Fitting a nanobody to a mussel fatty-acid binding protein

A site lined with aromatic and aliphatic side chains, but dotted with charges and hydroxyls, poses a double problem. A binder has to cover the greasy surface without stranding polar groups away from water. Here that site belongs to a cytosolic fatty-acid binding domain protein from Mytilus, and the binder is a nanobody. All structures and outcomes below come from a prediction model, and real binding may differ.

Target sequence: MAQFVGKWKTINSTRKNYEEYCSSSGIPKDLIDKYRDVVTVMDMKQDGDKWLITYDTGLGPPKSFTFILGQELVTKDFEGKGVKATATLSEDGIWTDKTSHEIMGYKETITTKRVEGNKMIASTTCGGVTMTYELEKQ

Starting nanobody: EVQLVESGGGLVQPGRSLTLSCAASGFTASSYFTGWYRQAPGKQRELVAAIEGSDITYADSVKGRFTISRDNAKNSIYLQMNSLRPEDTALYYCAAFYISFTNPASYWGQGTQVTVSS

The two are predicted to dock like this:
């Protein structure tokens, strides 16, 4: 749906369970603290039957995932490592994507997104741990 | 397969030096946050030194005594430890982190023991 298209900036004050989400992935406390205030810009673009989602933290190259709704895509990252990505959009406007990466042993990350006016309500789950957050349309 | 293999630990007298080495494979170390952590008995694991791009960070307790470096041709990270003290006794880990908003990941080596004792 066109309501997802655009640039969205994280509202870090809305983020819940950030520390547990990071620590469950083995990230040490010094890095959890260092990156706590980093604002991420998520850019969602539609090009024909393809969606491109790019996450930019400003701390290195942006990370991108390509989706065709209802279809698993298998691609490669900049080092030739496998990436699997699947997304669906429900009729009541809930975007759900599932990504996994060879470098993480294809451990799955599941993200849901829903647009409410100029805000997006999102949750991300990996390894049974869920972080929730909101983004603001730019 | 991502691997980090530490070497160079041992028993040394106070005031002496050691060089720790970490050979990385399965990824390009210069593209990641990489560094050395240590854990003394009964203590929490703590950062010793790290490299992210050209940025280098040291724990206050080791500044001026320890130097981290990276050899991109060998895909390796080093920790030069000078003026060693008994309180530097710990298991030293090489680590690398994939920093991503939705997919953070950590890689840790097995650790190499450094013991500073008379």
């Amino acid at each position: 749906m066109a309501q997802f298209v655009g640039k969205w900036k994280t509202i870090n004050s809305t983020r819940k369970n950030y520390e547990e989400y990071c620590s469950s992935s083995g990230i040490p406390k010094d890095l959890i603290d260092k990156y706590r205030d980093v604002v991420t810009v998520m850019d969602m673009k539609q090009d024909g039957d393809k969606w491109l989602i790019t996450y930019d933290t400003g701390l290195g190259p942006p990370k991108s995932f390509t989706f065709i709704l209802g279809q698993e895509l298998v691609t490669k990252d900049f080092e030739g490592k496998g990436v699997k990505a699947t997304a669906t959009l429900s009729e009541d406007g809930i975007w759900t994507d599932k990504t996994s990466h060879e470098i993480m042993g294809y451990k799955e990350t599941i993200t849901t997104k829903r647009v409410e006016g100029n805000k997006m309500i999102a949750s991300t789950t990996c390894g049974g741990v869920t972080m929730t957050y909101e983004l603001e349309k730019q | 397969e991502v691997q980090l293999v530490e070497s160079g630990g041992g028993l040394v007298q106070p005031g002496r030096s050691l060089t720790l080495s970490c050979a990385a494979s399965g990824f390009t170390a210069s593209s990641y946050f990489t560094g050395w952590y240590r854990q003394a008995p009964g203590k929490q694991r703590e950062l010793v030194a790290a490299i992210e791009g050209s940025d280098i960070t040291y724990a206050d307790s080791v500044k001026g005594r320890f130097t981290i470096s990276r050899d991109n041709a060998k895909n390796s990270i080093y920790l030069q430890m000078n003026s060693l003290r008994p309180e530097d006794t710990a298991l030293y880990y090489c680590a690398a982190f994939y920093i991503s908003f939705t997919n953070p990941a950590s890689y840790w080596g097995q650790g190499t023991q450094v013991t500073v004792s008379s």

Residues are numbered sequentially along each chain, not by an antibody scheme. Each mutant is made from and compared with the reference, the best design so far.

The first substitution is serine 106 to glutamine, in the binder's CDR3 loop, where serine hydrogen bonds to the backbone of target Ser25 and Gly26. Predicted binding is sharply reduced. No reliable pose emerges, but a longer side chain probably fits poorly so close to the target's backbone.

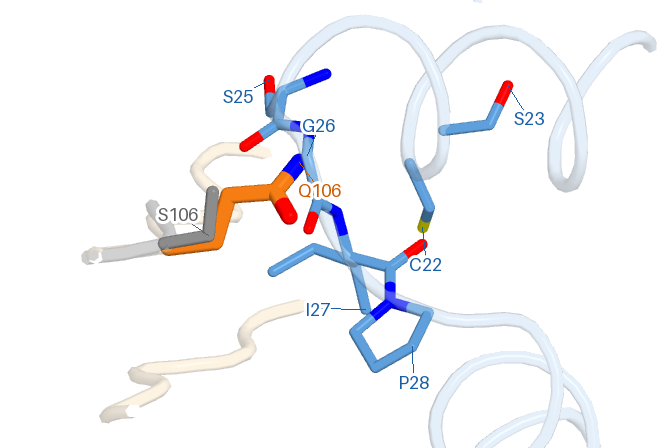
Serine 106 (gray) to glutamine (orange), overlaid on the reference pose beside target Ser25 and Gly26 (blue). These views use one predicted model apiece and draw its polar contacts as dashes; the description keeps to bonds found in a majority of the models.

Tyrosine 107 to proline removes a residue that lies against target Ile103 and hydrogen bonds to its backbone. The predicted loss is large. The mutant cannot be placed with confidence, though proline's constrained backbone and missing amide hydrogen may disrupt the loop.

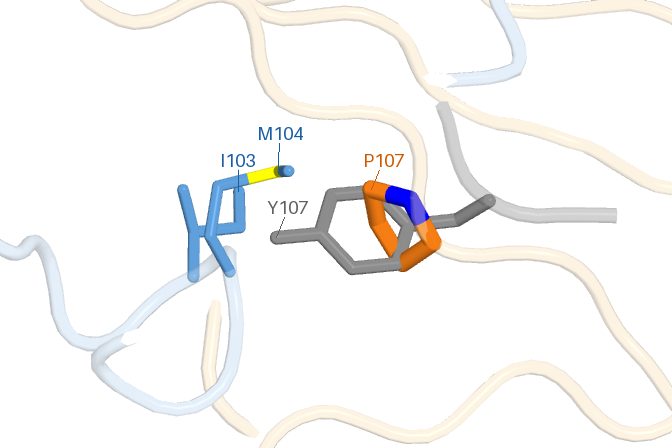
Tyrosine 107 to proline, with target Ile103 and Met104.

Phenylalanine 101 to leucine trims a CDR3 side chain touching target Thr10, Thr40, Met131 and Tyr133. Predicted binding is essentially unchanged. Leucine reaches the same partners, suggesting that this hydrophobic contact needs no ring.

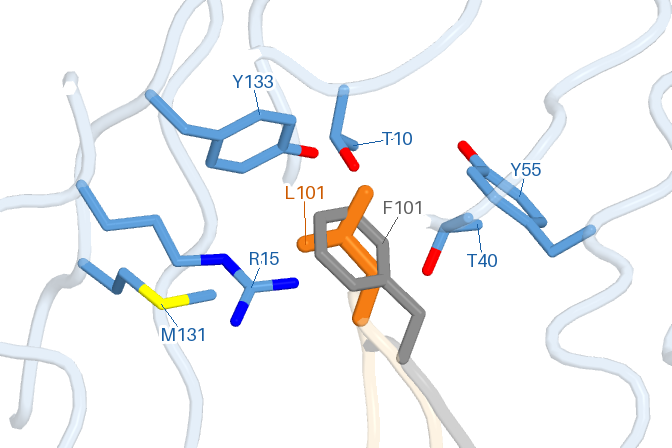
Phenylalanine 101 to leucine, among target Thr10, Thr40, Met131 and Tyr133.

In CDR1, serine 31 to threonine alters a residue that grazes target Phe78 and Glu79. The mutant ranks about level. Threonine only brushes Glu79, so its extra methyl probably buries little.

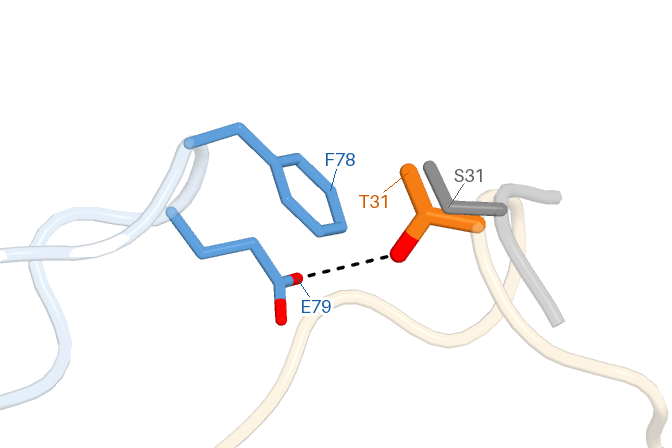
Serine 31 to threonine, near target Phe78 and Glu79.

Threonine 102 to glutamate comes paired with serine 106 to phenylalanine. The threonine touches target Thr124 and makes a backbone hydrogen bond to Tyr21, while the serine holds target Ser25 and Gly26. Predicted binding is reduced. In a shifted pose, glutamate forms a salt bridge with target Lys113, and phenylalanine meets Ile27, Pro28 and Leu31. Losing the serine's hydrogen bonds may outweigh these additions, though either substitution could be responsible.

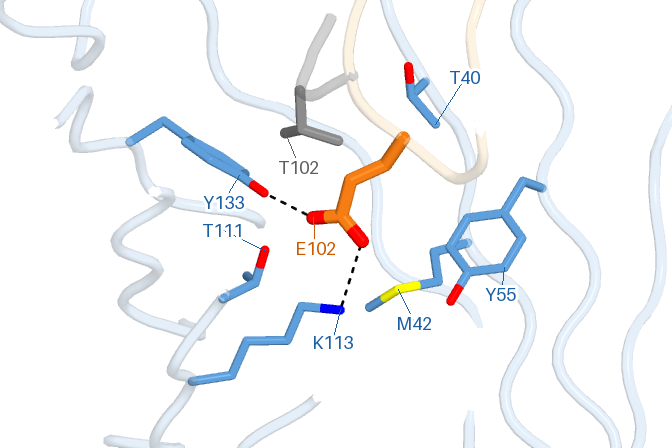
Threonine 102 to glutamate near target Tyr55, Lys113 and Tyr133, with the reference overlaid on the new pose.

Threonine 102 to valine swaps a hydroxyl for a methyl beside target Tyr21 and Thr124. There is no clear predicted gain or loss. Valine leans on target Tyr55 and keeps the backbone bond to Tyr21, so the hydroxyl appears dispensable.

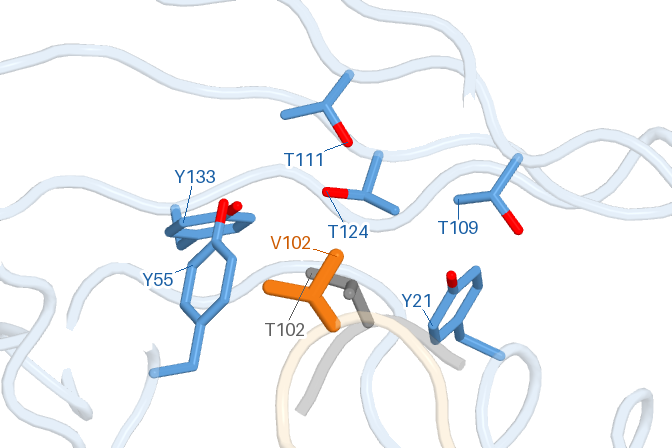
Threonine 102 to valine, with target Tyr21, Tyr55 and Thr124.

Phenylalanine 33 to valine shrinks a CDR1 residue resting on Leu31 in a target helix. Predicted binding is improved, and Val33 joins the reference. Valine still touches that leucine, while binder Pro104 loses its packing against target Ser25. A compact side chain may sit more easily against the helix, but the contacts offer no clear explanation.

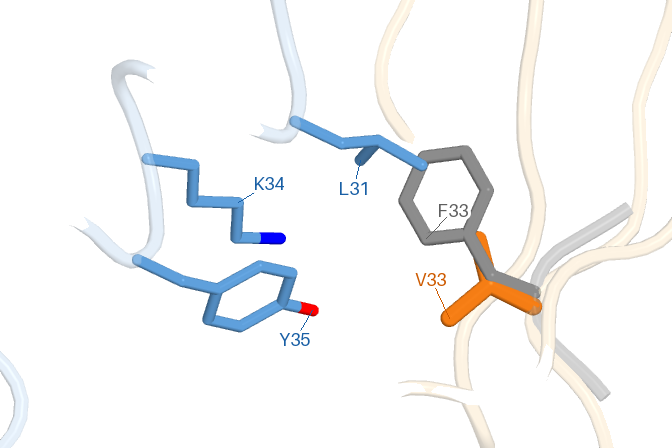
Phenylalanine 33 to valine, facing target Leu31, Lys34 and Tyr35.

Tyrosine 32 to tryptophan enlarges a ring that, in this reference, only skims target Glu79. The ranking hardly moves. Tryptophan reaches target Ile103, but binder Trp108 loses a hydrogen bond to target Gly26, and the effects may cancel.

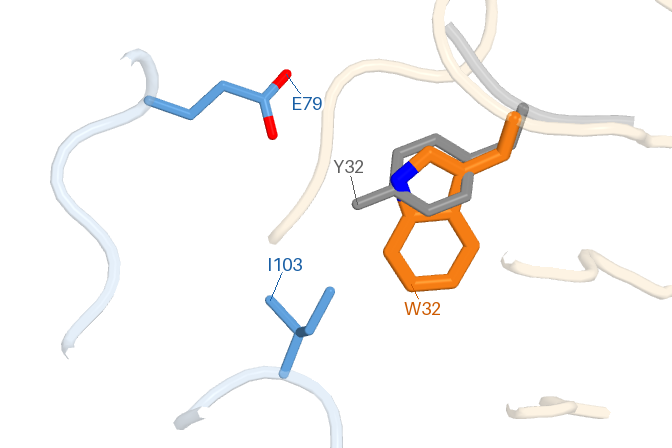
Tyrosine 32 to tryptophan, with target Glu79 and Ile103.

Phenylalanine 27 to tyrosine and serine 31 to methionine change CDR1 together. The phenylalanine lightly touches target Glu79, and the serine now rests on Phe78. This mutant ranks lower. Tyrosine finds no steady partner, methionine lies against target Glu79, and binder Thr28 loses its backbone hydrogen bond to that glutamate, which may account for the cost.

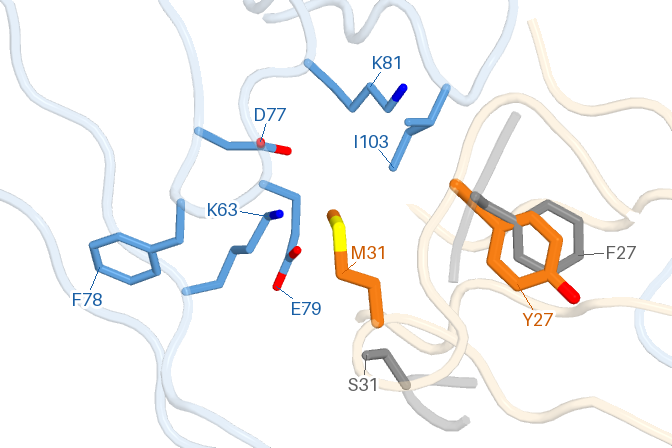
Phenylalanine 27 to tyrosine and serine 31 to methionine, near target Phe78 and Glu79.

Serine 106 to glutamine returns alongside tyrosine 107 to isoleucine, replacing residues that bond to the target backbone at Ser25, Gly26 and Ile103. The result is a large predicted loss. Of those bonds, only the one to Ser25 survives, and binder Glu52 loses its salt bridge to target Lys34. Glutamine was already costly alone, so isoleucine's share is uncertain.

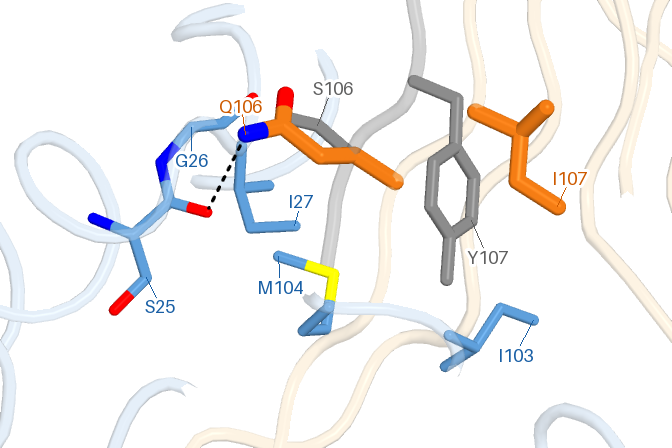
Serine 106 to glutamine and tyrosine 107 to isoleucine, with target Ser25, Gly26 and Ile103.

Serine 106 to glutamate puts a charge where the hydroxyl meets target Ser25 and Gly26. The mutant ranks far lower. Its pose is unreliable, but the pattern suggests that this spot suits a small hydrogen bond donor, and glutamate is neither small nor a donor.

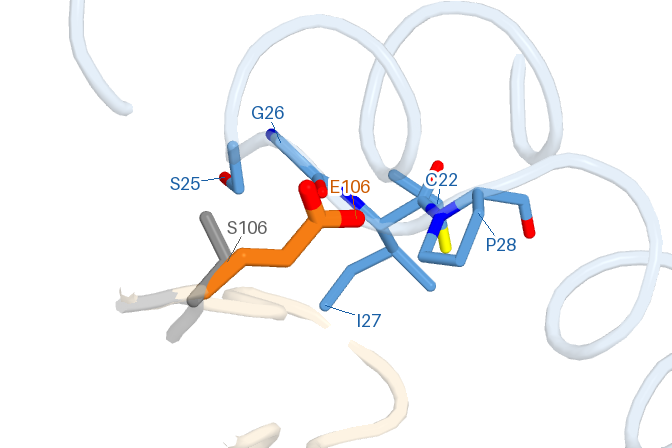
Serine 106 to glutamate, overlaid on the reference pose beside target Ser25 and Gly26.

Proline 104 to tryptophan adds bulk where CDR3 contacts target Tyr21 and Ile27. This brings a predicted gain, and Trp104 is carried forward. The indole touches target Cys22, Ile27 and Tyr35, and probably fills the hydrophobic space by the helices better than proline does.

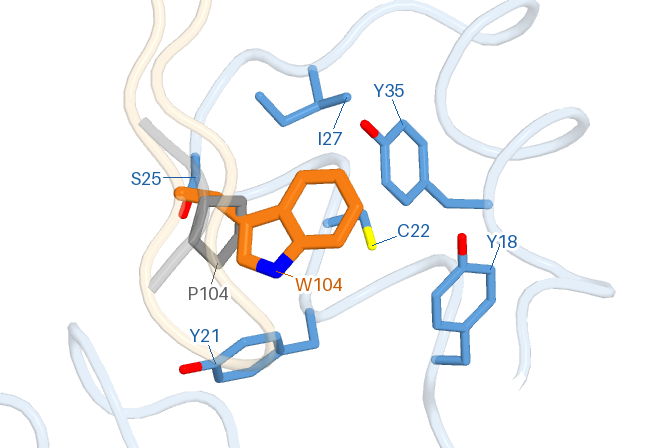
Proline 104 to tryptophan, among target Tyr21, Cys22, Ile27 and Tyr35.

Serine 100 to glutamine lengthens a side chain lying against target Lys63. Predicted binding stays about the same. Glutamine also reaches target Phe65, but a polar amide may earn little beside that ring.

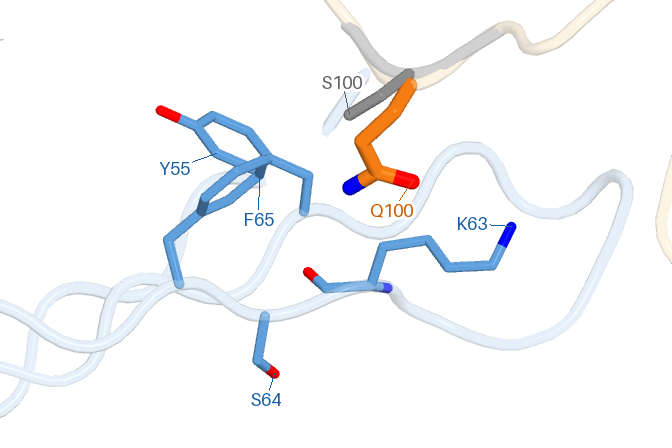
Serine 100 to glutamine, with target Lys63 and Phe65.

Serine 31 to arginine is combined with alanine 105 to leucine. Here the serine just grazes target Glu79, and the alanine touches Met104. Together they give a predicted loss. Arginine meets target Phe78 and leucine spreads across His101, Ile103 and Met104, while binder Tyr32 and Tyr98 let go of target Ile103. These contacts do not reveal which substitution hurts.

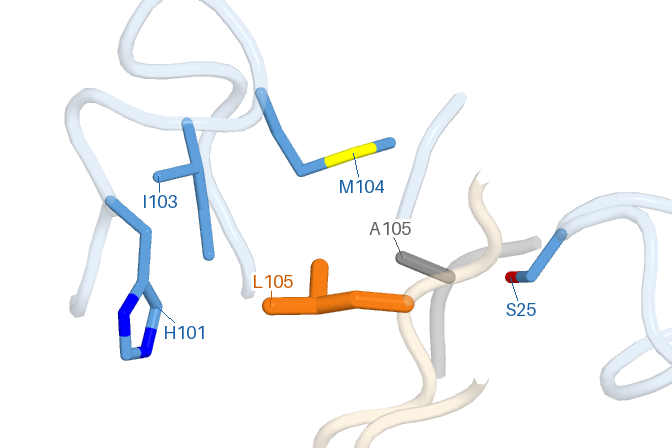
Alanine 105 to leucine, with target His101, Ile103 and Met104.

Alanine 105 to tryptophan and tyrosine 107 to phenylalanine both face one target loop, where alanine touches Met104 and tyrosine bonds to Ile103. The pair ranks higher and enters the reference. Tryptophan covers target His101, Ile103 and Met104, while phenylalanine gives up the hydrogen bond and lies against the latter two. Binder Trp104 also gains target Tyr18 and Tyr21. Leucine at 105 reached the same partners as tryptophan, so broad aromatic packing may matter, but neither substitution can be credited alone.

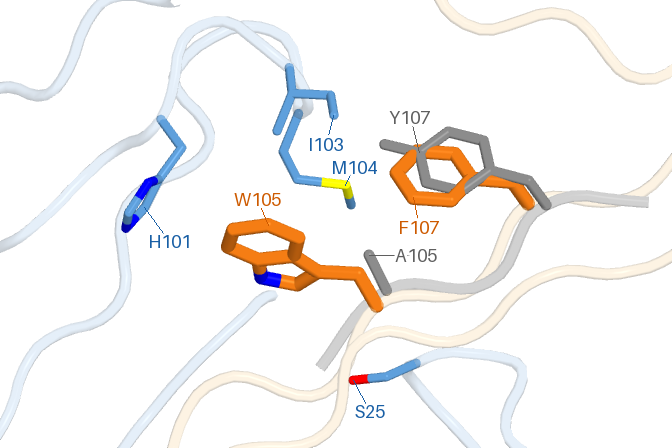
Alanine 105 to tryptophan and tyrosine 107 to phenylalanine, with target His101, Ile103 and Met104.

Tyrosine 98 to glutamate and tryptophan 104 to isoleucine remove two aromatic side chains, one against target Lys63 and the other among target Tyr18, Tyr21, Cys22, Ile27 and Tyr35. Predicted binding is roughly unchanged, and the reference stays. Glutamate forms a salt bridge with Lys63, while isoleucine keeps only Tyr21 and Ile27. The charge pair may offset lost packing, or isoleucine may simply be enough.

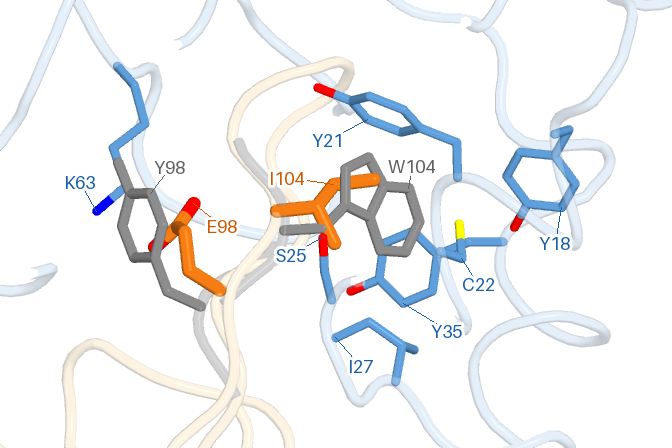
Tyrosine 98 to glutamate and tryptophan 104 to isoleucine, with target Tyr21, Ile27 and Lys63.

The best design overall carries Val33, Trp104, Trp105 and Phe107. It ranks far higher than the start, and its interface is confidently predicted.

Final nanobody: EVQLVESGGGLVQPGRSLTLSCAASGFTASSYVTGWYRQAPGKQRELVAAIEGSDITYADSVKGRFTISRDNAKNSIYLQMNSLRPEDTALYYCAAFYISFTNWWSFWGQGTQVTVSS

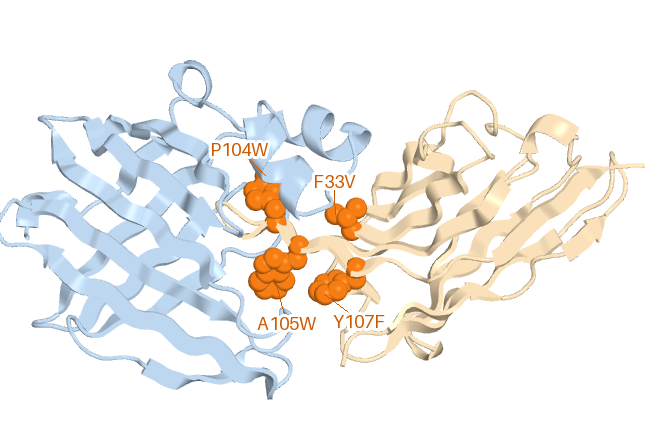
The final complex, with the target pale blue, the binder pale orange and the substituted side chains as orange spheres.

The predictions favor a binder whose CDR3 carries most of the interface through hydrophobic packing. That means a substantial nonpolar side chain at 104 against the target helices, aromatics at 105 and 107 over target Ile103 and Met104, and phenylalanine or leucine at 101 against the strands. Outside CDR3, valine is preferred to phenylalanine at 33, and the best design keeps polar links from binder Thr28, Tyr37 and Glu52 to target Glu79, Asp30 and Lys34, respectively.

Binder positions 32, 100 and 102 tolerate the single substitutions tried without predicted benefit. The predictions argue against proline at 107 and, less certainly, long side chains at 31. Above all, they favor keeping a small serine at 106 against the target's backbone, since every mutant with something larger there ranks lower.